# Shaping a minibinder against ferredoxin–NADP reductase

The starting design is a 93-residue minibinder that lays a strand and a helix against ferredoxin–NADP reductase from Oenococcus oeni. All structures and outcomes here are computed predictions, and none has been confirmed by experiment.

Target sequence: MDNEIFDIAIIGAGPAGLFAQFYAGLRELKTALIEATPRIGGQITALYPEKTILDVAGFLGISGRDLVNELKLQTDLVDSKTFLNSEVTNLKKIASHFEIEINHHASFLAKSVIIASGNGSFSPRKIDVPGSSEAEQSGMLTYLLPGLSEVADKDFAVVGGGNTAVDYAVELIDHDCHVSLIHRRDNFRAMESSVTKLKNSRRTNFLTPMKITGLSPKKEKLEIELQSVPDGAVKRVSVDRLIGGFGFTASSRTINQWEEFPEQFNQGFLTNEAQMTSIAGIFAIGDASIYPGKSDLIATAFGEAPTAINQAVNYFDPDRGGPQHSTSLNKKEVFKHDRIKSRYNS

Starting binder: MEVKIEVRIRKDGTTKEYWFFVDSPEELRLILEFLLWLLEFENPEEVEIRVRADDPELAREILERLREILRELGFRNVRIETRGNEITLRAER

Predicted starting complex, target first:
């Protein structure tokens, strides 16, 4: 890792970064995909994994989770290196290369950089009541859905009034769980069809308008103390798990502390038609980029990624030549990959 | 605490490398949860995991949890090699 020189460092493993990693692999480039969080998928998998996206070309509608899974399947067709839980804490130009500092104490070199980190890191908004720290340490309080393969007939509580909480509750009842949905108001700020689905389910128990005033982990169950908002009446419920569905906040980034920090407008990096920023050899794609006529769509980012990759090659290795069409690559070992055969021959 | 975990997967003629930097016990739990998902999703027949840690006792703890993950996923021939503060696990299905 130290002193290794990459062709391209790609910062951010959301949809734009994942597609850039794959496309760079088709160009046989040596890349590092760097993601500050412990997992891939970016904002979509963190906040909206079950939401259907209608405007990604080639799909008749696809959930955020499934889109990231499809992008991951593409990367299996090429060699790749991915650095997770790895925050880029400084970017410095050294001669003709960039030094990328990770977590303040590790570094490597790249010939060029693509910034694909959109809205930054995401941290859940957490419950802060007596006993919440203990409940979280026990694993009975979480802020993301658990694995859903063996949760049938378990009792969950979900707290929150927006799409995050409602989407969690819908997913749980679809996997045969019992869900107590807790919110301080009778009204939810969520998709009406989802709320109606929950109201029509025998597996949903609405605990509204109520707020959580305490948590007590017991040997096998979590005890939740609730207080009625109108009259202060106290109620206690016992569940297997409580999931906080208050949404997420963007964490502060160290990106504005980088020695090589490109010019920004409205929190996006200004780019030209090559996706190059104000700093030669540094490119931006997806929500990280801004230019006249920009549309903030995943489809736009998918077009920007090949442009940025090919222009990065032109920057550090102009004698390499232009890209080939992917159809002209069908005689390569990539097209003999068992995963492609299995998908189209079954 | 400063721990590095490298996961190398070979499948269908390609190599996938994943590097994790672990700065806290809470991060370790999340990383191991993602690693379980990753190995299940990739469904490899062969995996190599290298763990580097400043604290040898922490390295052994991480190793044991990784062995549990590999066993849970059906890997059987887990081989372990130690070189200084680096532990390498190799496993096959």

The binder's second strand pairs with a target strand through backbone hydrogen bonds from T15, E17 and W19 to the target's S80, T82 and L84. Alongside it, the binder's first helix rests F34 on the target's R39, I40 and L84, and F41 on its N69, K72 and L73. Each variant edits the incumbent, the best binder so far.

## The paired strand

What happens with D to N at position 12 and E to A at position 17? Predicted affinity decreases, so the starting design stays. In a binder loop, N12 sheds a like-charge encounter with the target's D338 and touches its H337. On the strand, A17 keeps the backbone pairing and the contact with target K81. These local changes do not explain the decline, though binder Y18, L30 and F34 lose some packing.

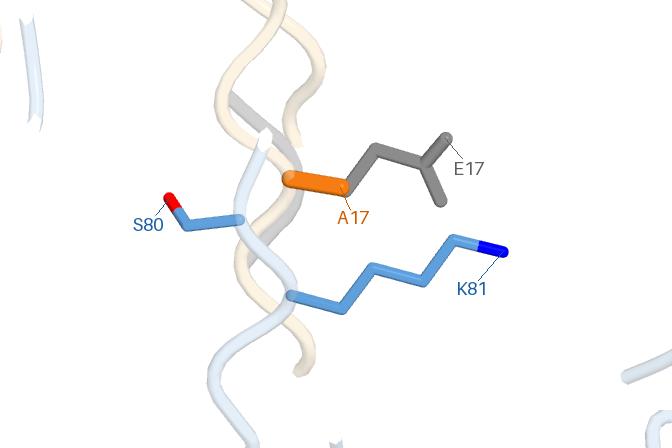
E to A at position 17, with the old side chain gray, the new one orange, and target residues S80 and K81 blue. These views use one predicted model apiece and draw its polar contacts as dashes; the discussion ignores those that don't recur across predictions.

How does the binder fare with W to L at position 19 and I to M at position 31? This variant scores below the incumbent and is dropped. L19 holds the strand pairing and still meets target F83, but trades the target's M1 for K81. On the helix, M31 adds target P38 to its contact with N85. Losing the broad aromatic ring may matter, but neither edit is tested alone.

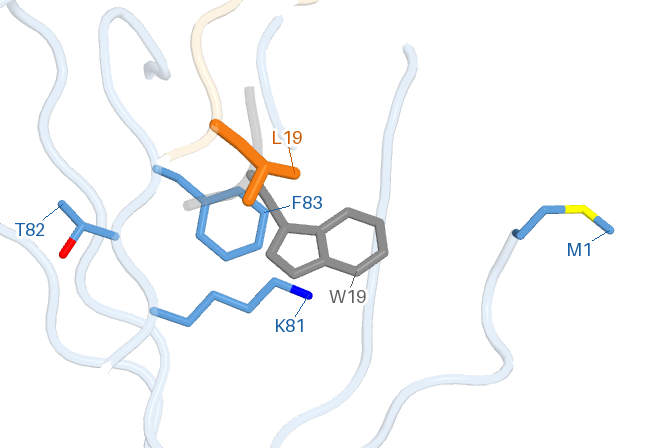
W to L at position 19, beside target M1, K81, T82 and F83.

What about K to M at position 16, W to I at position 19 and F to Y at position 21? The combination is predicted to be probably damaging, and the incumbent stands. The old residues engage the target's T75 and D76, its strand, and its I102 and A106. With the edits, the binder shifts position and none of the replacements finds a stable partner. The shift cannot be assigned to any one edit.

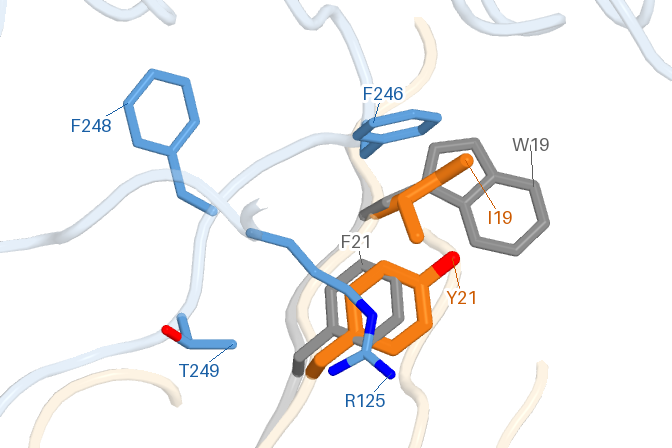
F to Y at position 21 and W to I at position 19, with the old binder overlaid on the new pose near target R125, F246, F248 and T249.

What follows from T to K at position 14 and K to F at position 16? Predicted affinity increases, making this the incumbent. K14 gives up threonine's hydrogen bond to the backbone of target D76, but its longer chain lies against L77 as well as V78. F16 rests on target D76, without lysine's salt bridge to it, its hydrogen bonds to T75 or its closeness to the positive K72. From this variant alone, either edit could be responsible.

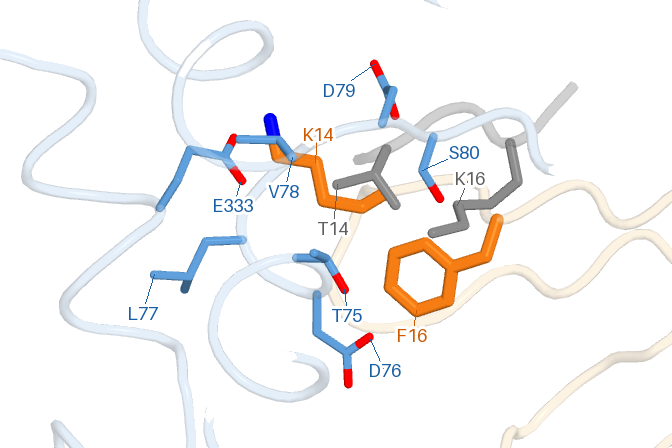
T to K at position 14 and K to F at position 16, with target T75 through S80 and E333.

## Where strand and helix share the surface

How do F to K at position 16 and F to W at position 41 combine? Together they score below the incumbent, which stays. K16 recovers its bonds to target T75 and D76. W41 exchanges target L73 for I40 and donates a hydrogen bond to N69, which phenylalanine cannot do. Meanwhile binder E27 and L30 lose their holds on target N85 and P38, so the larger ring may disturb the seating of the helix.

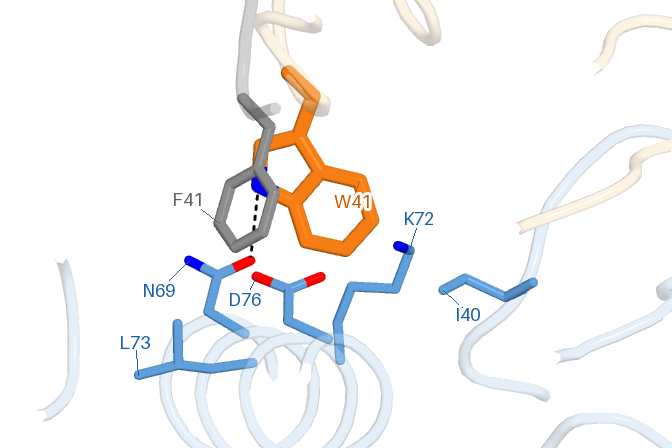
F to W at position 41, among target I40, N69, K72, L73 and D76.

What if F to K at position 16 comes with W to Y at position 19 and F to L at position 34? Predicted affinity decreases, and the edits are discarded. K16 again bonds to target T75 and D76, while Y19 preserves the pairing and touches target K81 and F83. L34 keeps target R39 and gains P38, but no longer reaches I40 or L84. Binder Y18 also loses its hydrogen bond to target K72. Which loss matters is unresolved.

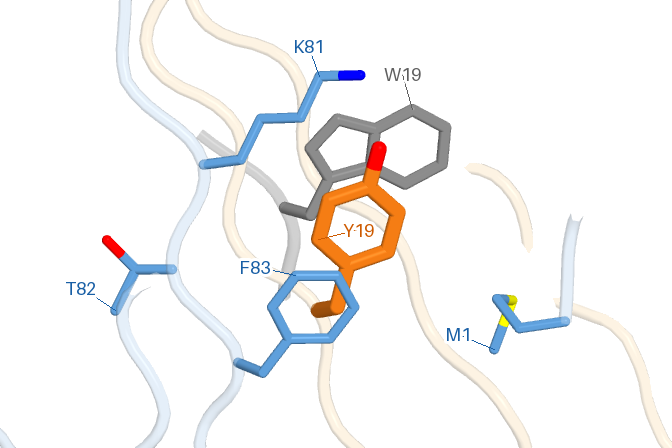
W to Y at position 19, near target M1, K81, T82 and F83.

What does F to K at position 16 do alone? It is predicted to be tolerated, with about the same result, so the incumbent retains F16. Lysine's hydrogen bond to target T75 and salt bridge to D76, offset by the nearby K72, appear to be worth about as much as the ring's packing. This variant differs from the start only by K14, which points to that residue as the source of the earlier gain. It also suggests that K16 alone does not explain the previous two declines.

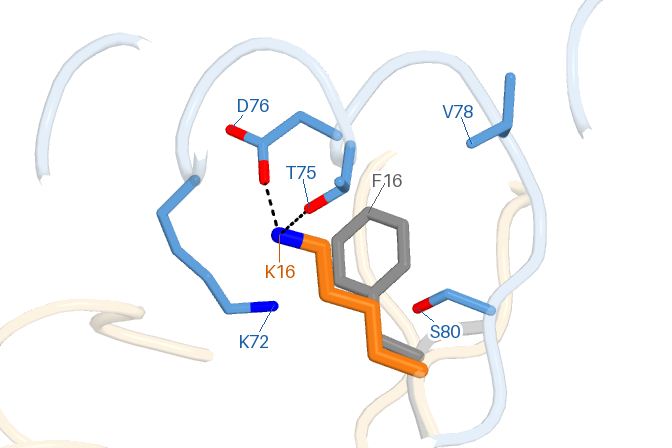
F to K at position 16, facing target K72, T75, D76, V78 and S80.

## The neighbouring strand

What is the effect of K to I at position 4? The edit is predicted to be advantageous and is carried forward. Neither residue, on the binder's first strand, makes lasting contact with the target, so the contacts offer no explanation. Isoleucine's branched side chain suits strands and might steady the binder's own fold.

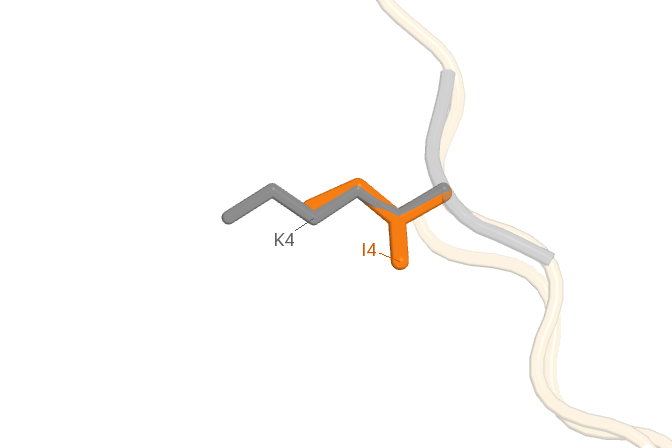
K to I at position 4, with no target residue near enough to draw.

## The helix face and the strand beside it

What comes of D to N at position 12, T to K at position 15, F to K at position 16 and F to M at position 34? The variant scores slightly above the incumbent and replaces it. N12 gains a contact with target H337, K15 keeps the backbone bonds to target D79 and S80, and K16 bonds again to T75 and D76. The flexible M34 lies on target P38 and R39, leaving I40 and L84. L34 has the same partners in a losing variant, so those contacts alone cannot account for this small gain, and no single edit can be credited.

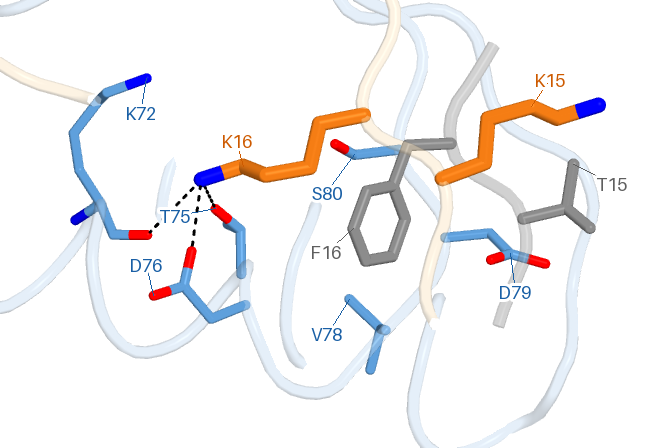
F to K at position 16 and T to K at position 15, with target K72, T75, D76 and V78 through S80.

How does the design respond to F to M at position 20 and E to M at position 40? Predicted affinity decreases, leaving the incumbent in place. M20 still meets target L84, but neighbouring binder F21 loses its backbone bond to that residue. On the helix, M40 forfeits glutamate's hydrogen bond to target S149 and only grazes E171. Either the rigid ring or the polar contact may be missed.

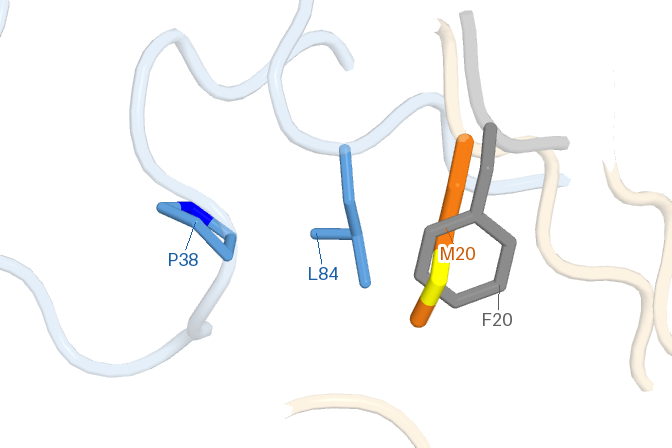
F to M at position 20, next to target P38 and L84.

What about M to F at position 34 with F to W at position 41? This pair is predicted to be damaging and is set aside. F34 leaves target P38 and returns to I40 and L84. W41 touches target N69 and L73, losing K72 and forming no hydrogen bond. One possible reading is that two bulky rings fit poorly together on this helix face.

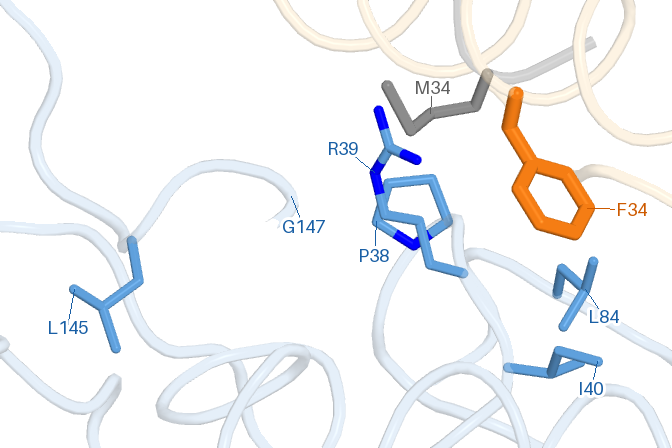
M to F at position 34, amid target P38, R39, I40, L84, L145 and G147.

What does W to Y at position 19 do by itself? Predicted affinity is essentially unchanged, and the incumbent keeps W19. Tyrosine maintains the backbone bonds and the packing on target F83, and also touches M1. The smaller aromatic ring seems sufficient here.

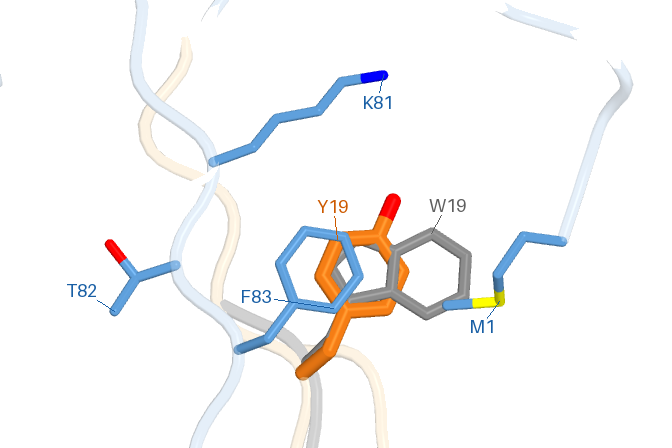
W to Y at position 19, against target M1, K81, T82 and F83.

And W to Y at position 19 together with F to W at position 41? Predicted affinity increases, and both edits enter the incumbent. Y19 keeps tryptophan's contacts. W41 retains target N69 and K72, extends to I40 and V68, and hydrogen bonds to N69. Since Y19 alone is neutral, W41 appears to supply the gain in this setting. Both losing W41 variants carry F34 and W19, and one also makes the N69 bond, so the benefit seems to depend on the surroundings. Perhaps M34 leaves room near target I40, though Y19 may also help.

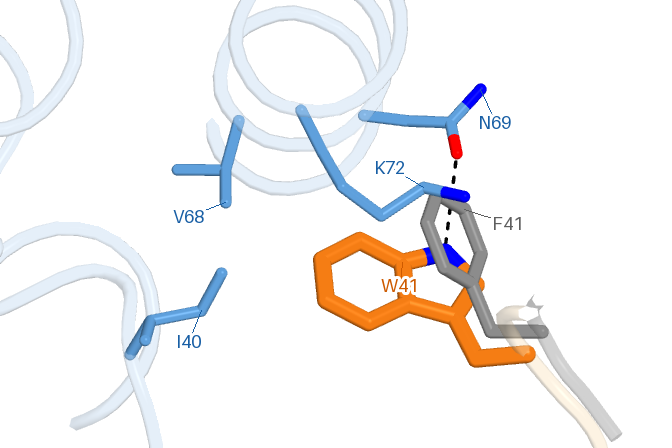
F to W at position 41, among target I40, V68, N69 and K72.

What results from Y to T at position 19 and E to D at position 42? The variant scores below the incumbent and is not kept. T19 still pairs with the target strand and touches F83, though with a smaller side chain. D42 keeps the salt bridge to target K72 but no longer lies against it, and remains near the like-charged D76. Binder E2 and D23 also lose hydrogen bonds around target H105. Shortening either side chain may cost useful packing.

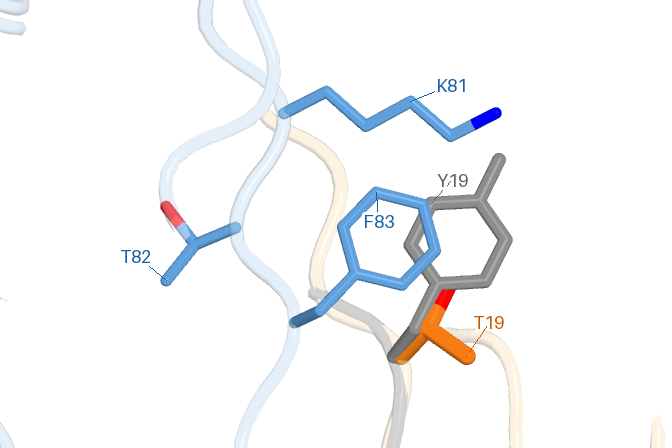
Y to T at position 19, beside target K81, T82 and F83.

## The whole interface

The best design comes from the variant pairing Y19 with W41, and it scores far above the start, with a confidently predicted interface. It also carries I4, N12, K14, K15 and M34, while position 16 is back to its original lysine.

Final binder: MEVIIEVRIRKNGKKKEYYFFVDSPEELRLILEMLLWLLEWENPEEVEIRVRADDPELAREILERLREILRELGFRNVRIETRGNEITLRAER

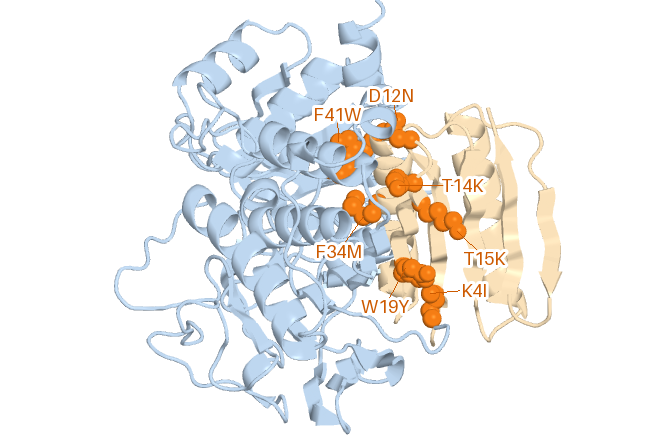
The final complex, with the target pale blue, the binder pale orange, and side chains that differ from the start as orange spheres.

The predictions favor a binder whose strand, from position 15 to 21, pairs with the target backbone from S80 to L84. Along it, they favor lysine at 14 over target L77 and V78, and tryptophan or tyrosine at 19 against target F83. Position 16 accepts lysine or phenylalanine, and isoleucine is preferred to lysine at 4, away from the contact surface. On the helix, the favored combination is a flexible methionine at 34 with tryptophan at 41, reaching target I40, V68, N69 and K72.

The predictions argue against non-aromatic residues at 19 and against W41 alongside F34. They also support keeping the phenylalanines at 20 and 21 and the glutamates at 40 and 42, although all these cautions rest on variants with several edits at once.